# Side-chain swaps in a nanobody against an NTF2 domain-containing protein

The target, an NTF2 domain-containing protein from an unclassified Rivularia: MSTVQFKESILTEVINEPTIQQYFKSLNAGDYDKTASLFAENGVMNPPFESGITGRNAILSYLNKEAVDIKAYPETEAQSKVLEANQSQILVMGRVETPWFAINASWQFVLNENLQISDVKIKLLASMQELFSLKP

The starting nanobody, numbered sequentially along its chain: QVQLVESGGALVQPGGSLRLSCAASGFISRNAMLRWYRQAPGKEREWVAGMVPSLGVSSYEDSVKGRFTISRDDARNTVYLQMNSLKPEDTAVYYCNVMGLRMYWGQGTQVTVSS

Predicted structure:
């Protein structure tokens, strides 16, 4: 018999990196000030369907306009890599739920030496045909 | 916030042509997914055509392939659906849709294909 785990305990079992844990926790709570604060001053967020968004203020503005009612559920944290300049690359796989659809997604985070998000690329993991034909 | 207004729906004879327009208020990224749906009386809304401008890709529902073409005019911030060789079964309300992180819908425009 499976048990439903609390949302926060599921995050700590899936995600090892505290910055990334706080990203998903604050995003899902609608605390976009906190979400944006996790980025480096000139950090870049690359959401699906958009050009990259640079800087905390721009990211905050975007989240307040576009991320309302969106929930992100990480399911696995893939291997991390150490990049140049003491940066870390961490891939997270999971799901995104909106009022209109639910779909698999990936987040490729790059953290700087201060463990702030310098880059995140967010991709929806579905074929273009599947995305085109999503029912309203 | 983006608002979408469709126009160009009309009564046409079978075999005729029609171009639908979807004028957008506000910015639409070239990475956004542009789609047309239609809803015939008593039926569920169904996907007709879609494109992603930045990728140069488009796709169509099987029954409209070769007859319908979706396109975008960036300067006019407008999405089009060119419909050729129209058939009575194309009769429907046509809806424009833009999918970014959020999904935006127009109010629809009526196309009637009848003798």
């Amino acid at each position: 018999m499976s048990t439903v785990q609390f949302k926060e305990s599921i995050l700590t079992e899936v995600i090892n990196e505290p910055t990334i844990q706080q990203y998903f926790k604050s995003l899902n709570a609608g605390d976009y000030d906190k979400t944006a604060s996790l980025f480096a001053e000139n950090g870049v967020m690359n959401p699906p369907f958009e050009s990259g968004i640079t800087g905390r203020n721009a990211i905050l503005s975007y989240l307040n306009k576009e991320a309302v009612d969106i929930k992100a559920y990480p399911e696995t944290e893939a291997q991390s890599k150490v990049l140049e300049a003491n940066q870390s690359q961490i891939l997270v796989m999971g799901r995104v739920e909106t009022p209109w659809f639910a779909i698999n997604a990936s987040w490729q985070f790059v953290l700087n030496e201060n463990l702030q998000i310098s880059d995140v690329k967010i991709k929806l993991l579905a074929s273009m045909q599947e995305l085109f034909s999503l029912k309203p | 916030q983006v608002q979408l207004v469709e126009s160009g729906g009309a009564l046409v004879q079978p075999g005729g042509s029609l171009r639908l327009s979807c004028a957008a208020s506000g910015f639409i990224s070239r990475n956004a997914m542009l789609r047309w749906y239609r809803q015939a009386p008593g039926k569920e809304r169904e996907w007709v055509a879609g494109m992603v401008p930045s990728l140069g890709v488009s796709s169509y529902e099987d029954s409209v392939k070769g007859r319908f073409t979706i396109s975008r005019d960036d300067a006019r911030n407008t999405v089009y659906l060119q419909m050729n060789s129209l058939k009575p079964e194309d009769t429907a309300v046509y809806y424009c849709n833009v999918m970014g992180l959020r999904m935006y819908w127009g109010q629809g425009t009526q196309v009637t294909v009848s003798s």

All structures here, and all verdicts on binding, are computed rather than measured.

## Step 1: S29->V

The predicted consequence of S29->V, in the binder's CDR1, is much stronger binding. The starting nanobody has no reliable placement on the target, whereas the variant settles into one. Yet V29 makes no consistent contact with the target, so direct interactions do not explain the gain. This variant becomes the parent, the design on which further swaps are made.

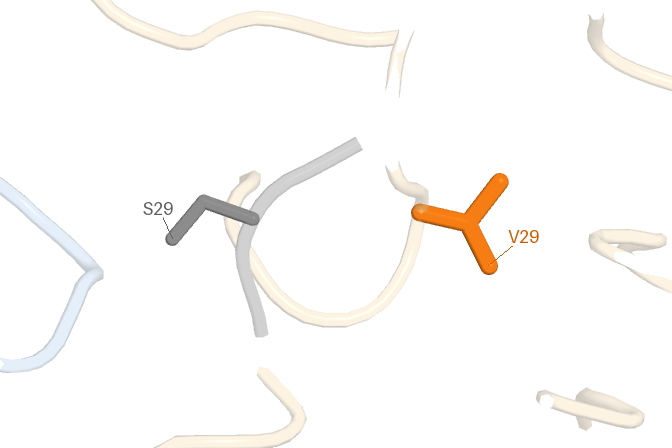
S29->V, with the old binder laid onto the new pose and no target residue near enough to draw; close-ups show old side chains in gray, new ones in orange and target residues in blue. The close-ups each come from a single predicted structure, whose polar contacts are dashed; a bond that most other predictions lack is treated as absent in the text.

## Step 2: V29->S/N31->D/L101->T

Applied to the parent, V29->S/N31->D/L101->T is predicted to favor binding. In CDR1, the restored S29 hydrogen-bonds to target S51, and D31 lies against target F49 and E50, where the asparagine met only E50.

In CDR3, L101 rests against target P48, Y62, E66 and I70. The smaller T101 gives up P48 and I70 but fits against E50, Y62 and E66, with hydrogen bonds to E50 and Y62 and a backbone hydrogen bond to E50. A hydroxyl plausibly suits these polar neighbors better than leucine's hydrocarbon does.

Elsewhere, binder Y37 gains contact with target P136, while binder G26, V52 and S54 lose their links to target K65, M128 and F49, respectively. No single swap can take the credit, and all three pass into the new parent.

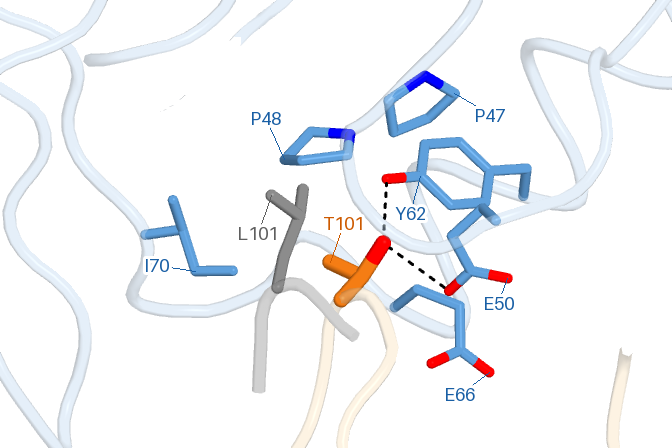
L101->T among target P47, P48, E50, Y62, E66 and I70.

## Step 3: M103->F

Predicted binding strength for the M103->F variant is lower than for the parent. In CDR3, M103 lies against the target aromatics W100 and F101. Phenylalanine keeps these and reaches target L134, but binder T101 no longer nestles against target E50. The rigid ring may shift the loop at a cost that outweighs the added contact. The parent keeps M103.

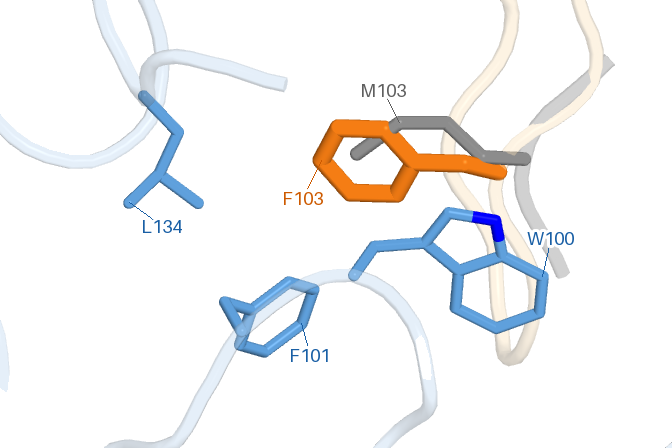
M103->F beside target W100, F101 and L134.

## Step 4: S29->I/T101->N/Y104->W

The expected consequence of S29->I/T101->N/Y104->W is greatly weakened binding, and the variant has no dependable pose. Isoleucine cannot make the side-chain hydrogen bond that serine offers target S51. Asparagine places its polar atoms differently from T101, which may disrupt bonding to target E50 and Y62, and tryptophan enlarges a CDR3 residue that only grazes target E66. Any of these could be responsible, and none is kept.

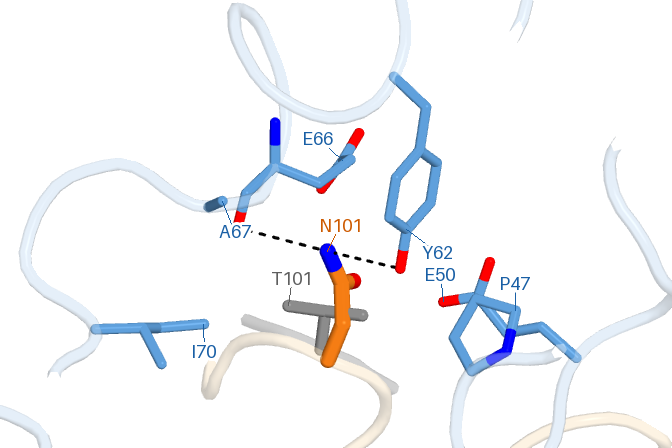
T101->N with target P47, E50, Y62, E66, A67 and I70.

## Step 5: M33->L

Applied to the parent, M33->L strongly disfavors binding in the model. This CDR1 position sits against a hydrophobic cluster formed by target F49, L131 and F132. Leucine touches the same residues, so the contacts do not account for the drop. One possibility is that unbranched, flexible methionine follows this surface more closely. M33 stays.

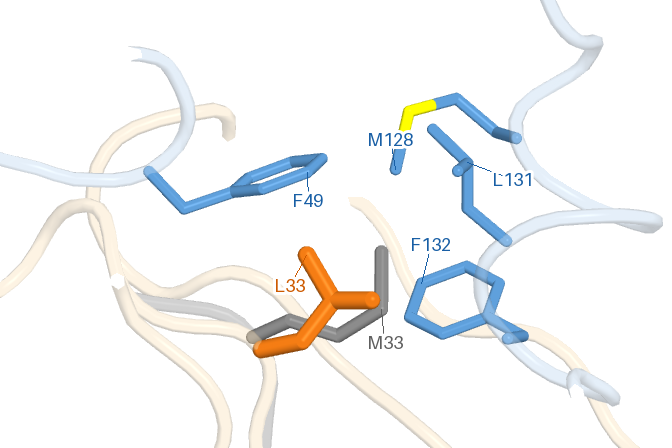
M33->L near target F49, M128, L131 and F132.

## Step 6: V52->Y/M99->W/R102->K

Computed binding strength for V52->Y/M99->W/R102->K falls far below the parent's, with no convincing placement. In the parent, V52 of CDR2 meets target F49 and F132, and M99 of CDR3 meets target F49, F101 and L134. Large aromatics may crowd both sites. Binder R102 hydrogen-bonds to the backbone of target E66 and V68 and lies against E66 and W100; lysine preserves its charge but lacks the flat guanidinium group. The effects cannot be separated, and the parent stands.

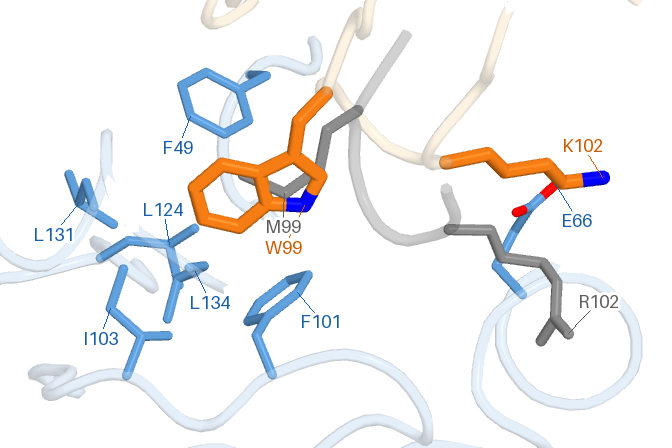
M99->W and R102->K with target F49, E66, F101, I103, L124, L131 and L134.

## Step 7: M33->I/T101->N/R102->L

The modelled consequence of M33->I/T101->N/R102->L is much weaker binding, without a trustworthy pose. Isoleucine brings a branched side chain to the target's F49, L131 and F132 cluster. In CDR3, asparagine replaces the threonine bonded to target E50 and Y62, and leucine has no side-chain donors for the backbone of target E66 and V68. Each is a plausible liability, and the set is discarded.

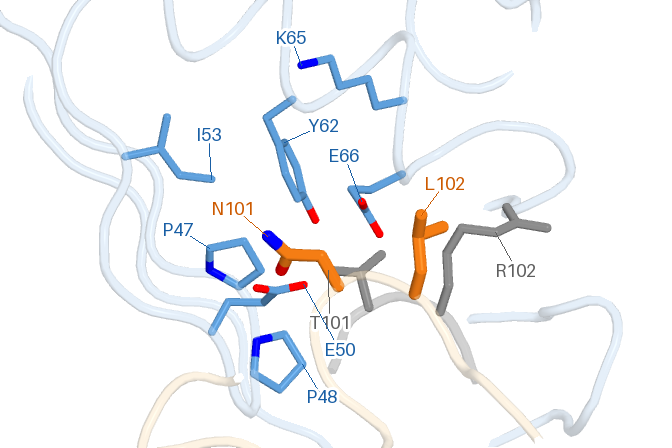
T101->N and R102->L, with the variant laid onto the parent's pose, near target P47, P48, E50, I53, Y62, K65 and E66.

## Step 8: V57->W

Applied to the parent, V57->W is expected to disfavor binding heavily. V57, in CDR2, rests on target F132, whereas the tryptophan variant cannot be placed with confidence. Both side chains are hydrophobic, so the likelier difficulty is the size and shape of the indole ring. Valine is retained.

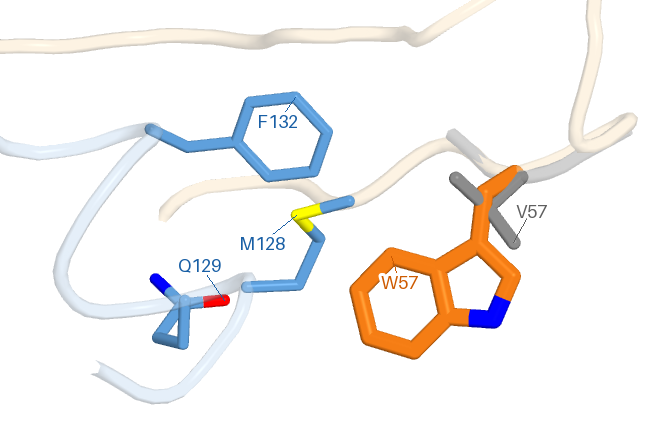
V57->W near target M128, Q129 and F132.

## Step 9: S29->Q/R35->N/S58->G

Predicted binding for S29->Q/R35->N/S58->G is far weaker than for the parent, and the pose becomes uncertain. Binder R35, in CDR1, lies along target F132 and hydrogen-bonds to the backbone of L131 and F132, which the shorter asparagine may not reach. Glutamine lengthens the residue bonded to target S51, and glycine may loosen CDR2 where S58 only brushes F132. The blame cannot be assigned, and nothing is carried forward.

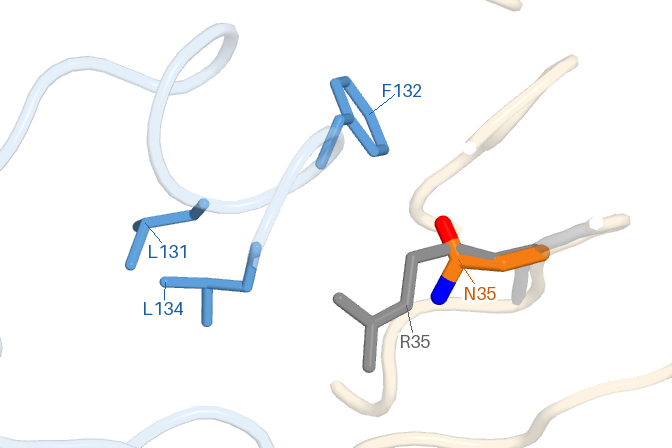
R35->N, with the variant laid onto the parent's pose, beside target L131, F132 and L134.

## Step 10: M99->F

The computed consequence of M99->F, in CDR3, is weakened binding. Phenylalanine retains methionine's contacts with target F49, F101 and L134 and adds L124 and L131, while binder M33 and V52 both pick up target M128. However, binder T101 loses its close fit against target E50, as in step 3. A broader hydrophobic footprint may come at the expense of the loop's polar contacts. The parent keeps M99.

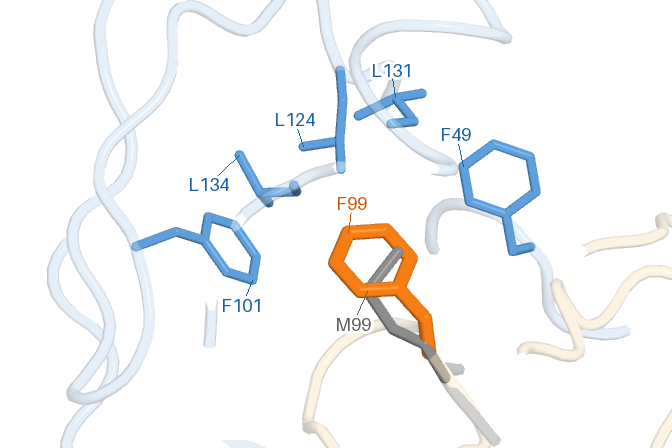
M99->F among target F49, F101, L124, L131 and L134.

## Step 11: V57->I

Applied to the parent, V57->I is predicted to be about binding-neutral. Isoleucine holds the CDR2 contact with target F132 and extends to M128. Together with step 8, this suggests room for a slightly longer aliphatic side chain, though not for an indole. With no clear gain, V57 remains.

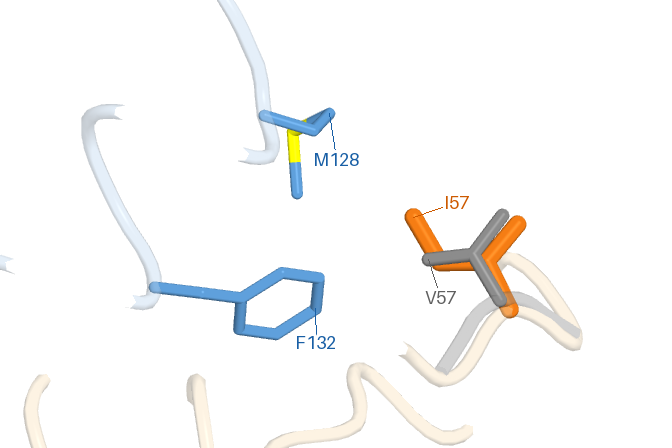
V57->I beside target M128 and F132.

## Step 12: A32->F

Modelled binding strength for the A32->F variant is far lower than for the parent, and no reliable pose emerges. A32, in CDR1, makes only glancing contact with target F49. Such light contact need not mean free space: a phenyl ring here may collide with the target or reshape the loop between binder D31 and M33. Alanine is kept.

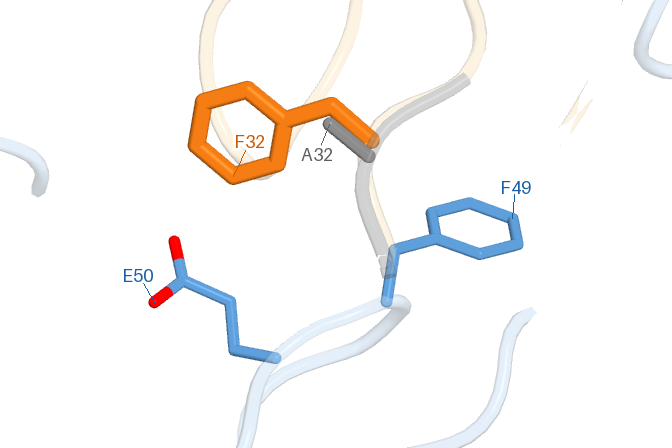
A32->F near target F49 and E50.

## Step 13: A32->K/M33->F/Y104->N

The predicted consequence of A32->K/M33->F/Y104->N is a large loss of binding, with no settled placement. Lysine puts a long, charged side chain next to target F49, and phenylalanine stiffens the residue facing F49, L131 and F132. Asparagine removes a CDR3 ring that skims target E66. Crowding in CDR1 would agree with step 12, but no swap is isolated here, and the parent is unchanged.

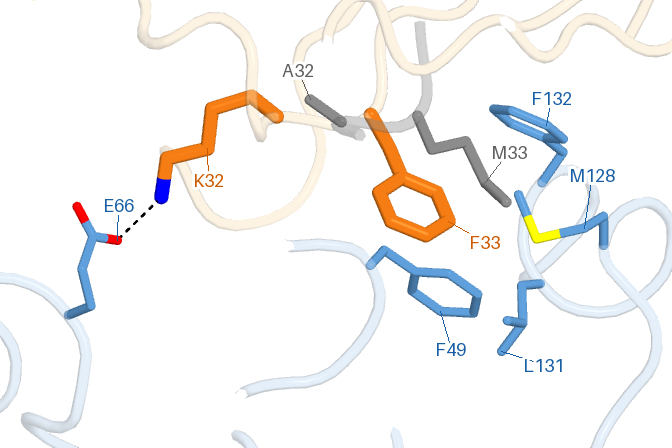
M33->F and A32->K with target F49, E66, M128, L131 and F132.

## Step 14: M33->L/R35->I/M51->F

Applied to the parent, M33->L/R35->I/M51->F sharply disfavors predicted binding and leaves the pose in doubt. M33->L is already costly alone. In addition, isoleucine cannot supply arginine's hydrogen bonds to the backbone of target L131 and F132, and phenylalanine adds bulk at a CDR2 position only marginally in contact with F132. What these two contribute is unresolved, and the set is dropped.

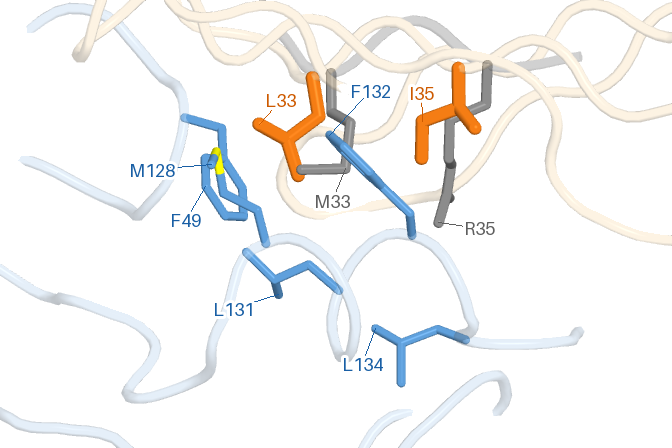
M33->L and R35->I near target F49, M128, L131, F132 and L134.

## Step 15: M33->F

Expected binding strength for M33->F alone is far below the parent's. The ring keeps target F49, L131 and F132 and adds M128, and binder R35 gains a hydrogen bond to the backbone of target L134. But binder S29 loses its bond to target S51, binder T101 its backbone bond to target E50, and binder Y37 its contact with target P136. These scattered losses suggest that the ring reseats the nanobody. As with leucine, hydrophobicity does not seem to replace methionine's shape, and M33 stays.

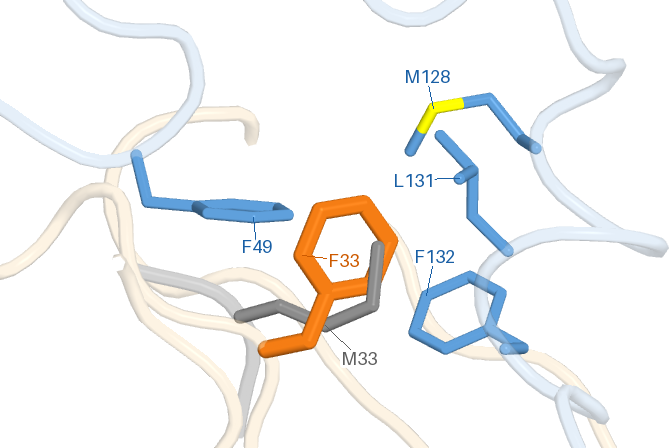
M33->F among target F49, M128, L131 and F132.

## Step 16: S29->T/S59->Y/T101->S

The modelled consequence of S29->T/S59->Y/T101->S is greatly weakened binding, with no credible pose, although every position keeps a hydroxyl. Threonine adds a methyl near target S51, and serine removes one from the site against target E50, Y62 and E66. The largest change is in CDR2, where S59 hydrogen-bonds to target Q129 and lies against F132; tyrosine would carry its hydroxyl much farther out. That makes it a suspect, though an unconfirmed one. None of the swaps is adopted.

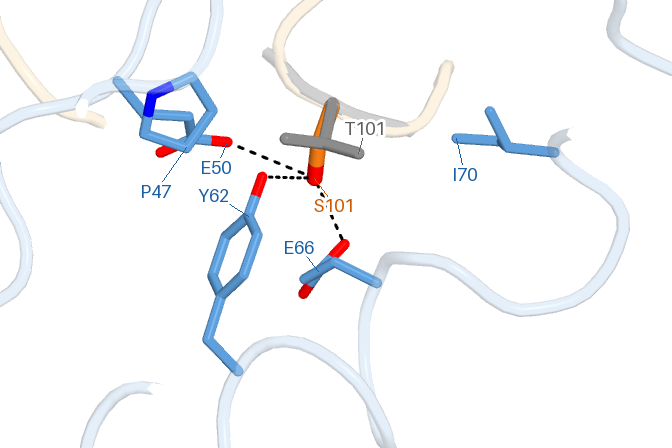
T101->S with target P47, E50, Y62, E66 and I70.

## Step 17: M51->G

Applied to the parent, M51->G is computed to disfavor binding strongly. Both residues make only slight contact with target F132, and the one loss elsewhere is the fit of binder T101 against target E50. These contacts hardly explain so large an effect. Methionine may instead support CDR2 from within the nanobody, which glycine cannot do. M51 is retained.

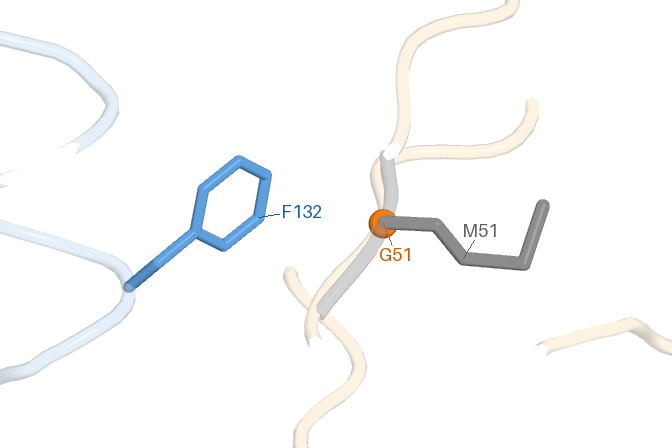
M51->G near target F132.

## Step 18: D31->S

Predicted binding strength for the D31->S variant is far lower than for the parent, and the pose is no longer dependable. In CDR1, D31 lies against target F49 and E50. Charge attraction to the acidic E50 cannot be its role, so aspartate may matter for its fit or for the loop's conformation. It stays, though this step does not compare it with the original asparagine.

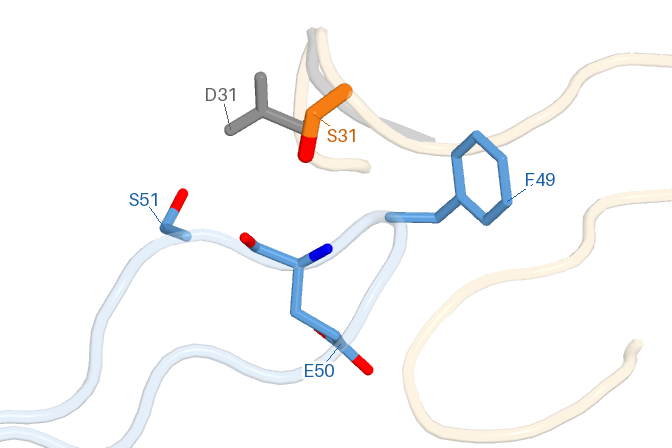
D31->S, with the variant laid onto the parent's pose, beside target F49, E50 and S51.

## What the predictions favor against this target

The best design is the parent from step 2, which differs from the start by N31->D/L101->T: QVQLVESGGALVQPGGSLRLSCAASGFISRDAMLRWYRQAPGKEREWVAGMVPSLGVSSYEDSVKGRFTISRDDARNTVYLQMNSLKPEDTAVYYCNVMGTRMYWGQGTQVTVSS

It is predicted to bind far better than the start, with moderate confidence in the interface.

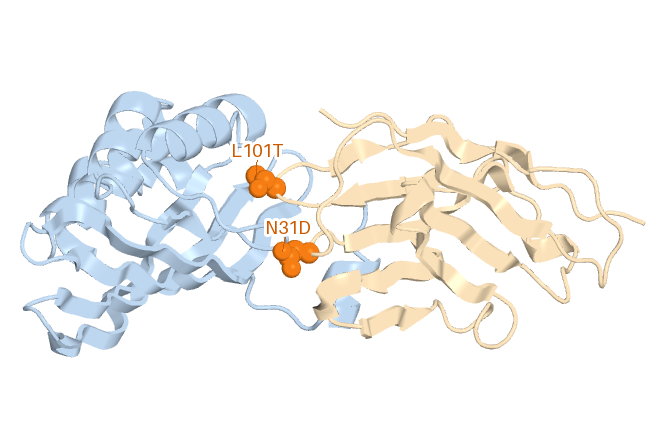
The whole final complex, with the target in pale blue, the binder in pale orange and side chains that differ from the start as orange spheres.

The target presents a hydrophobic surface built from F49, W100, F101, L131, F132 and L134. The predictions favor covering it with flexible methionines at binder positions 33, 99 and 103, and with a compact aliphatic residue at 57, either valine or isoleucine. Binder V52 also lies on this surface.

Polar groups hold the edges. Binder T101 bonds to target E50 and Y62, while binder R35 and R102 engage the target's backbone. Binder S29 and S59 bond to target S51 and Q129, respectively. These positions appear to call for well-placed hydroxyls and long hydrogen-bond donors, although the evidence comes mostly from combined swaps.

The framework contributes too, at positions no step varies. Binder W47 lies against target Q129, F132 and S133, binder E44 forms a salt bridge with target K135, and binder Y37, R45 and W105 meet target P136.

The predictions also favor keeping binder D31, A32 and M51, despite their modest contacts. They argue against the aromatic replacements tried at 32, 33, 57, 99 and 103, and against leucine at 33, serine at 31 and glycine at 51. Extra hydrophobic contact brings no predicted gain in any single swap here, and it often coincides with a poorer fit of binder T101 against target E50.